User: The target is bacterial ferrous iron transport protein A: MEGRVVLLNGDMVGVRLNDSSYSVFRMIDQLKQVPVEIGDSFIGSLSTTGPQLLLHCRTQQWVEVRIKLARSQIAAKTKRFIRSSTPRLAH
The starting nanobody, numbered sequentially along its chain, is: QVQLQESGGGLVQAGGSLRLSCAASGSTSNIKATTWYRQAPGKQREWVATMYSDGITEYASSVEGRFTLSRDNAKNTVYLQMNSLKPEDTAVYYCNLYKDRRDYWGQGTQVTVSS

Predicted structure:
Amino acid sequence: MEGRVVLLNGDMVGVRLNDSSYSVFRMIDQLKQVPVEIGDSFIGSLSTTGPQLLLHCRTQQWVEVRIKLARSQIAAKTKRFIRSSTPRLAH
Amino acid sequence: QVQLQESGGGLVQAGGSLRLSCAASGSTSNIKATTWYRQAPGKQREWVATMYSDGITEYASSVEGRFTLSRDNAKNTVYLQMNSLKPEDTAVYYCNLYKDRRDYWGQGTQVTVSS
Repeated sequence: MEGRVVLLNGDMVGVRLNDSSYSVFRMIDQLKQVPVEIGDSFIGSLSTTGPQLLLHCRTQQWVEVRIKLARSQIAAKTKRFIRSSTPRLAH
Repeated sequence: QVQLQESGGGLVQAGGSLRLSCAASGSTSNIKATTWYRQAPGKQREWVATMYSDGITEYASSVEGRFTLSRDNAKNTVYLQMNSLKPEDTAVYYCNLYKDRRDYWGQGTQVTVSS
């Protein structure tokens, strides 16, 4: 399953899935500094909550994450979930 | 501490088949994913397919239905069966192991598909 990055807030990443739903994950591998950008793609089990292993396609690096919100149909819920945890991405 | 050897590449006509092997030796515990990538001349390396430790497989859309992953745990080997090959499948194919939060790479095997 592929997800495209649409939201970033610190170590929290929001992706749009192929079915137009949204998932949110936290990057938990602090030893591996993967530079995530808007528009990047991730491959893996993006629709299952809990620990997952994802491929960051642009860098071809595997990242260990925790899926916090899976397959949400509501974009506003996704934005609220991400916004509450770290500084704003106002660049 | 783990080494990878790809094999099975070669020259084949379009519509033909090849089977690539990725053999792991050394310390083979805690492998979380085995992945095939490919790189054609002048292009970026492209993800092809992944087998996870639980046996789940995923494929790039460009190869789904034509390529199949399998494994032989006794030989610590993952296979990529490539059927219905096309000239655009021409590339060096690389195997990657994700183990203990690290990536291990083979040296690659050339696949050339003639029209």

Reply: All structures and binding effects discussed here come from prediction, not measurement.

User: The first trial is Y98M, in the binder's CDR3. What does the tyrosine touch, and what happens?

Reply: The starting design, our baseline, has no reliable pose, so its contacts are unknown. The edit ranks worse. The variant's placement is also uncertain, leaving the drop unexplained.

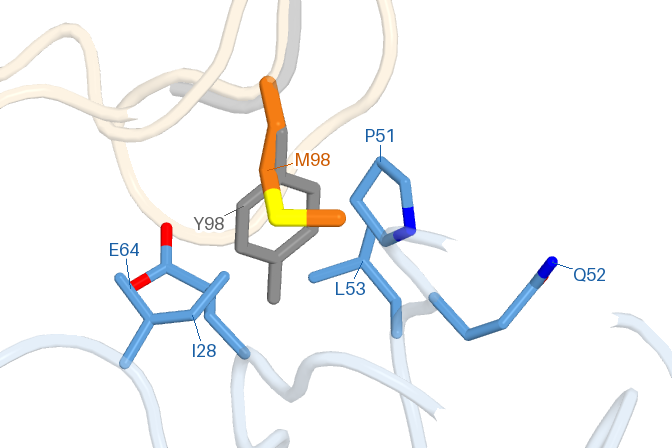
Y98M near target L53 and E64, with the old binder overlaid on the new pose, the old side chain gray, the new one orange and target residues blue. In every panel, a dashed line is a polar contact in that particular model; a bond that most other predictions lack is treated as absent in the text.

User: What about Y52A, in CDR2?

Reply: Y52 likewise has no dependable contacts. Predicted binding is reduced. Alanine removes an aromatic surface, but with the pose still unsettled, any link is a guess.

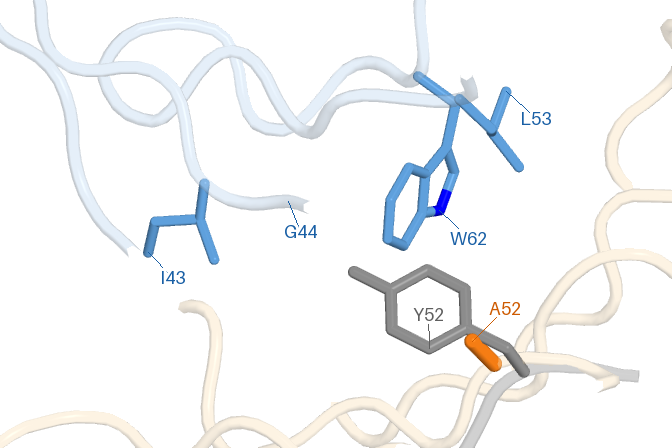
Y52A with target I43, G44, L53 and W62.

User: And Y98E?

Reply: Y98's partners remain unknown, and this is a poorer predicted binder. No trustworthy pose emerges to show why trading the ring for a negative charge hurts.

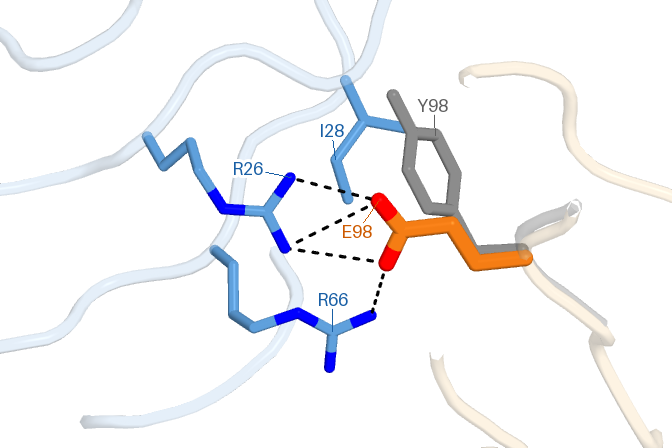
Y98E with target R26, I28 and R66, the old binder overlaid on the new pose.

User: How does N96P, in CDR3, fare?

Reply: N96 cannot be placed against the target either. The ranking is essentially unchanged. Proline restricts the backbone, but the binder still finds no clear position, and the edit is dropped.

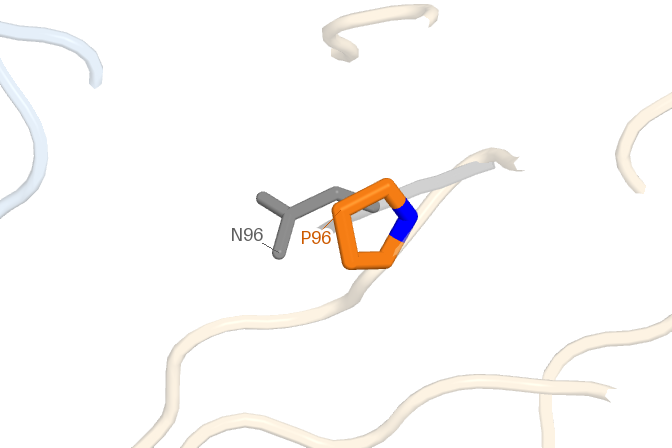
N96P, with no target residue near enough to draw.

User: What does Y52D do?

Reply: It replaces the CDR2 tyrosine, whose contacts are still undefined, and ranks worse. The pose stays uncertain, though aspartate and alanine both lack the ring, hinting that it matters.

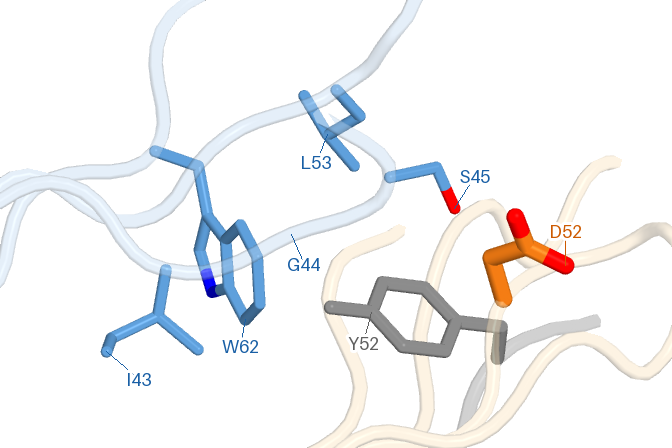
Y52D with target I43, G44, S45, L53 and W62.

User: Next is K32R, in CDR1.

Reply: The binder's K32 has no assignable partner. With arginine, the modelled interface improves. A credible pose appears, in which R32 rests against target L53 and forms a salt bridge with target E64. Arginine's longer reach and flat, charged tip probably serve both contacts better than lysine can. K32R enters the baseline.

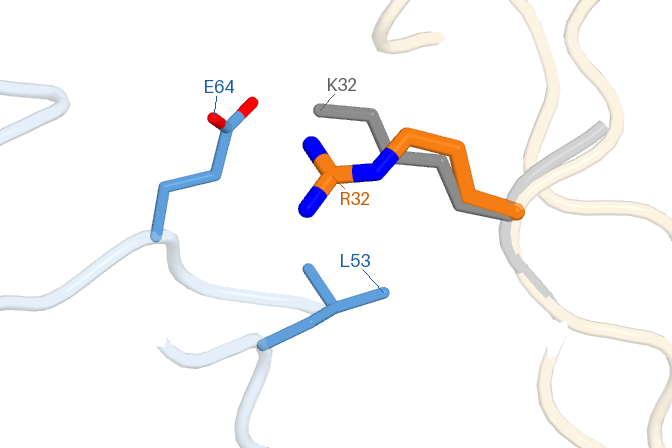
K32R with target L53 and E64.

User: And D103N, in CDR3?

Reply: D103 only grazes target W62. Predicted binding is sharply reduced, and the pose becomes unreliable. So slight a contact doesn't explain this; the negative charge might support the loop's shape.

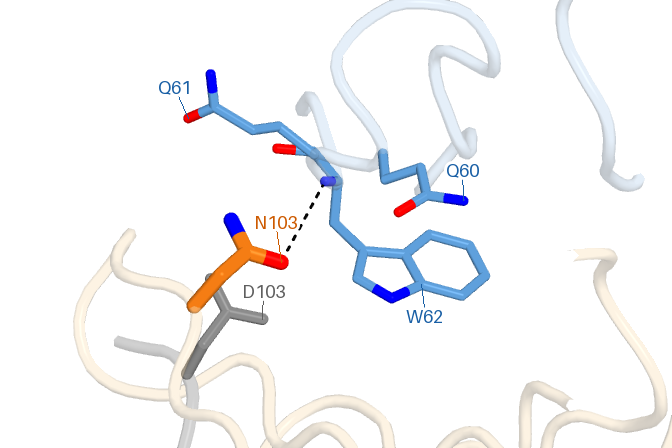
D103N with target Q60, Q61 and W62.

User: What happens with T35W, in CDR1?

Reply: T35 also brushes target W62. The variant ranks far worse and has no dependable placement. Tryptophan may be too large for the space beside the target's ring.

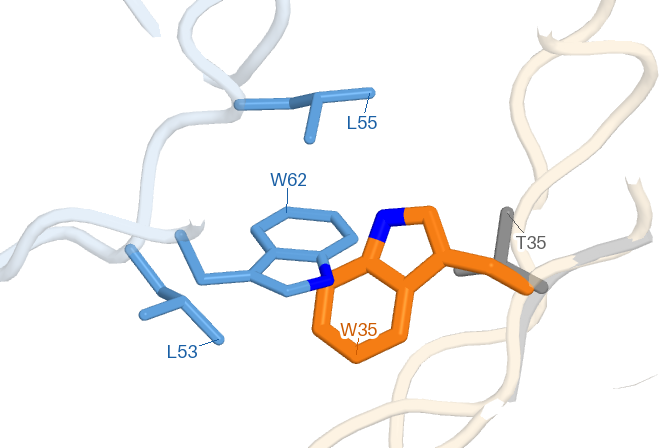
T35W with target L53, L55 and W62, overlaid on the baseline pose.

User: How about Y98R?

Reply: In the current baseline, Y98 lies against target L53 and W62. Arginine makes a much poorer predicted binder. The defined pose is lost, plausibly because a flexible, charged side chain covers those nonpolar residues less well than a ring.

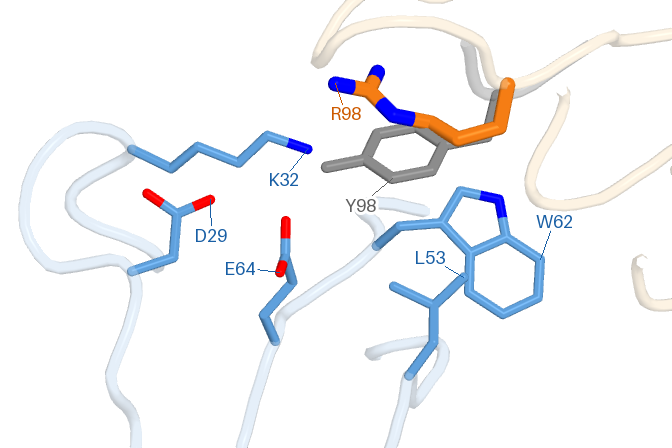
Y98R with target D29, K32, L53, W62 and E64, overlaid on the baseline pose.

User: And the opposite charge, Y98D?

Reply: Starting from the same tyrosine contacts with target L53 and W62, the modelled interface deteriorates severely. No reliable pose remains. Aspartate is short and costly to bury, and with both charges faring badly, the missing ring seems the likelier cause.

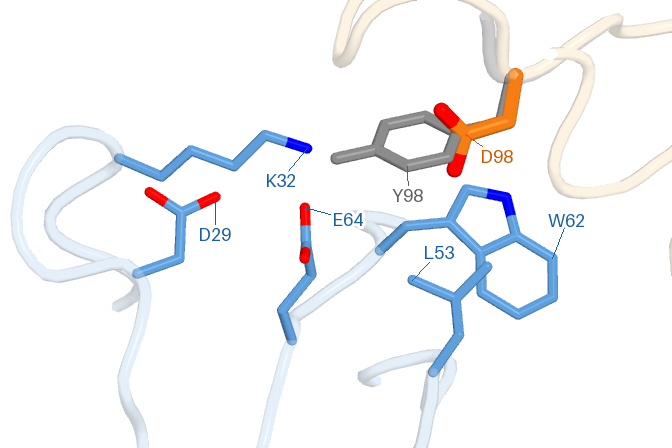
Y98D with target D29, K32, L53, W62 and E64, overlaid on the baseline pose.

User: What about E58M, in CDR2?

Reply: E58 hydrogen-bonds to the backbone of target M1. The variant is a better predicted binder. M58 gives up that bond and settles against target G44, while binder Y52 gains contact with target L53 and a hydrogen bond to its backbone. Glycine leaves an open surface that probably suits methionine better than a charged group. The baseline becomes K32R/E58M.

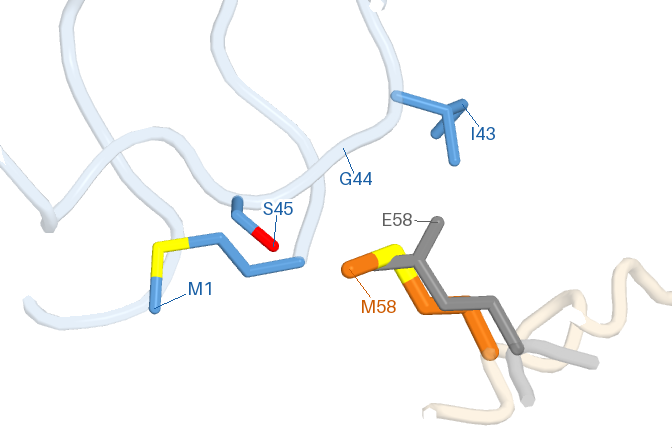
E58M with target M1, I43, G44 and S45.

User: What does Y98L do?

Reply: Y98 still sits against target L53 and W62. Leucine ranks far worse, and the pose turns uncertain. Nonpolar character alone seems insufficient: like methionine and the charged replacements, leucine lacks tyrosine's broad, flat ring and its hydroxyl.

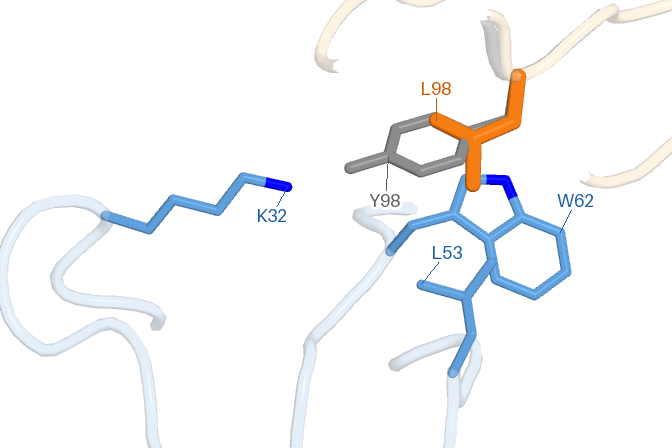
Y98L with target K32, L53 and W62, overlaid on the baseline pose.

User: And T35K?

Reply: T35 makes only glancing contact with target W62. Predicted binding falls steeply, and the binder can no longer be placed with confidence. Lysine and tryptophan differ chemically but are both larger than threonine, suggesting limited room.

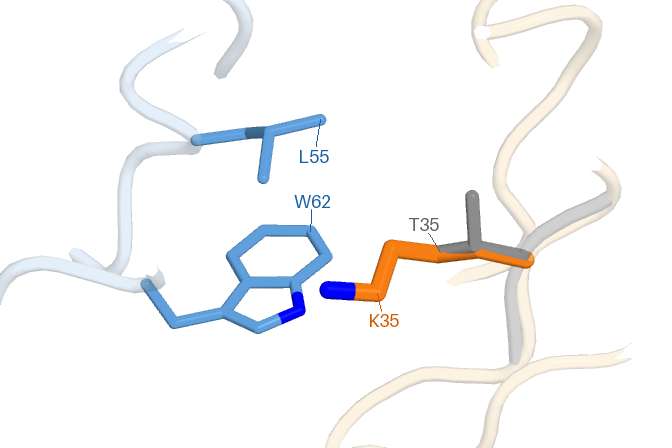
T35K with target L55 and W62, overlaid on the baseline pose.

User: Next is Y52W.

Reply: Y52 lies against target L53 and W62 and hydrogen-bonds to the L53 backbone. The edit ranks better. W52 keeps those interactions and extends to target I43 and G44, while binder M58 gains contact with target M1. The larger ring probably covers more of this nonpolar patch while still donating a hydrogen bond, consistent with the poorer showing of alanine and aspartate. Y52W joins the baseline.

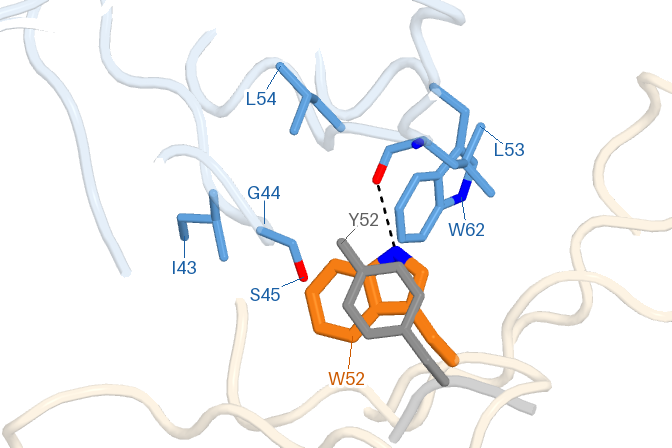
Y52W with target I43, G44, S45, L53, L54 and W62.

User: How does I56V, in CDR2, compare?

Reply: I56 just skims target S45. Predicted binding stays about the same. Valine makes the same light contact, so the lost methyl group probably contributes little. The baseline keeps I56.

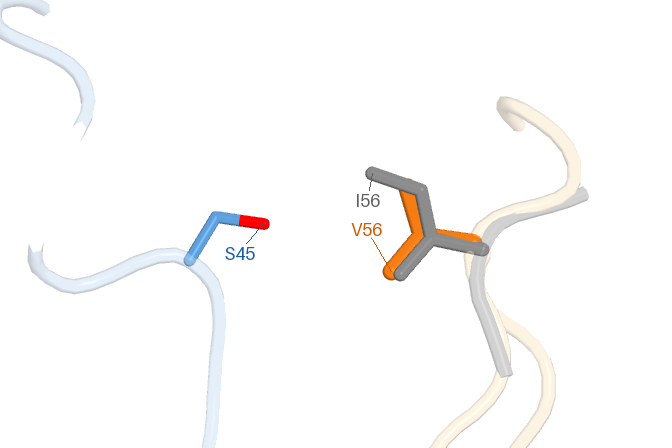
I56V with target S45.

User: And M58E, restoring the glutamate?

Reply: M58 now nestles against target M1, I43 and G44. The reversal is a far poorer predicted binder. E58 regains its hydrogen bond to the M1 backbone and touches I43, and binder N96 gains a hydrogen bond to target W62, but the close fit against M1 and G44 is lost. The added bonds apparently cannot repay that loss and the cost of placing a charge on a nonpolar surface. M58 stays.

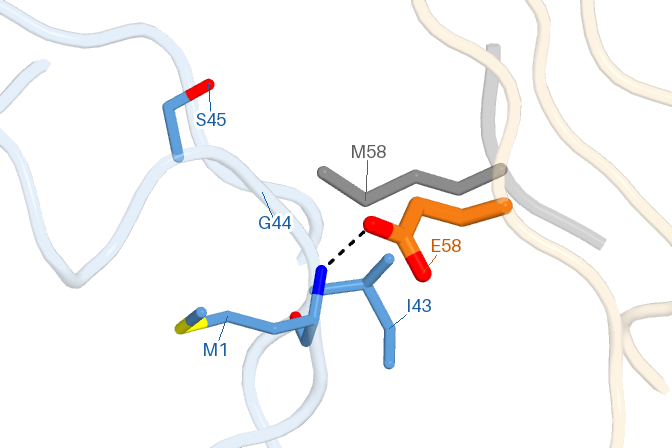
M58E with target M1, I43, G44 and S45.

User: Which design is best overall?

Reply: K32R/Y52W/E58M ranks far better than the start and has a confidently predicted interface. Its sequence is: QVQLQESGGGLVQAGGSLRLSCAASGSTSNIRATTWYRQAPGKQREWVATMWSDGITMYASSVEGRFTLSRDNAKNTVYLQMNSLKPEDTAVYYCNLYKDRRDYWGQGTQVTVSS

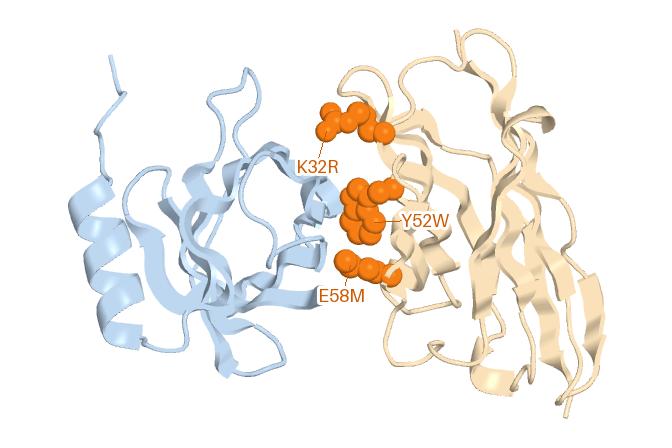
The final complex, with the target pale blue, the binder pale orange and side chains that differ from the start as orange spheres.

User: What does this target want from a binder?

Reply: The predictions favor covering a largely nonpolar strand surface formed by target M1, I43, G44, L53, L55 and W62. On the binder, that means aromatic rings at 52 and 98, with tryptophan and tyrosine respectively the best tried, and methionine at 58. Arginine at 32 pairs with target E64.

Other modelled contacts are untested by edits. Binder A33 and T50 meet target W62, and binder R101 forms a salt bridge with target E64. From the framework, W47 covers target I43 and L55, while Y37 contacts target Q60 and R45 hydrogen-bonds to it.

Binder position 56 tolerates valine. The predictions favor keeping the small T35 and the acidic D103, and avoiding bulk at 35, glutamate at 58 and loss of the ring at 52 or 98.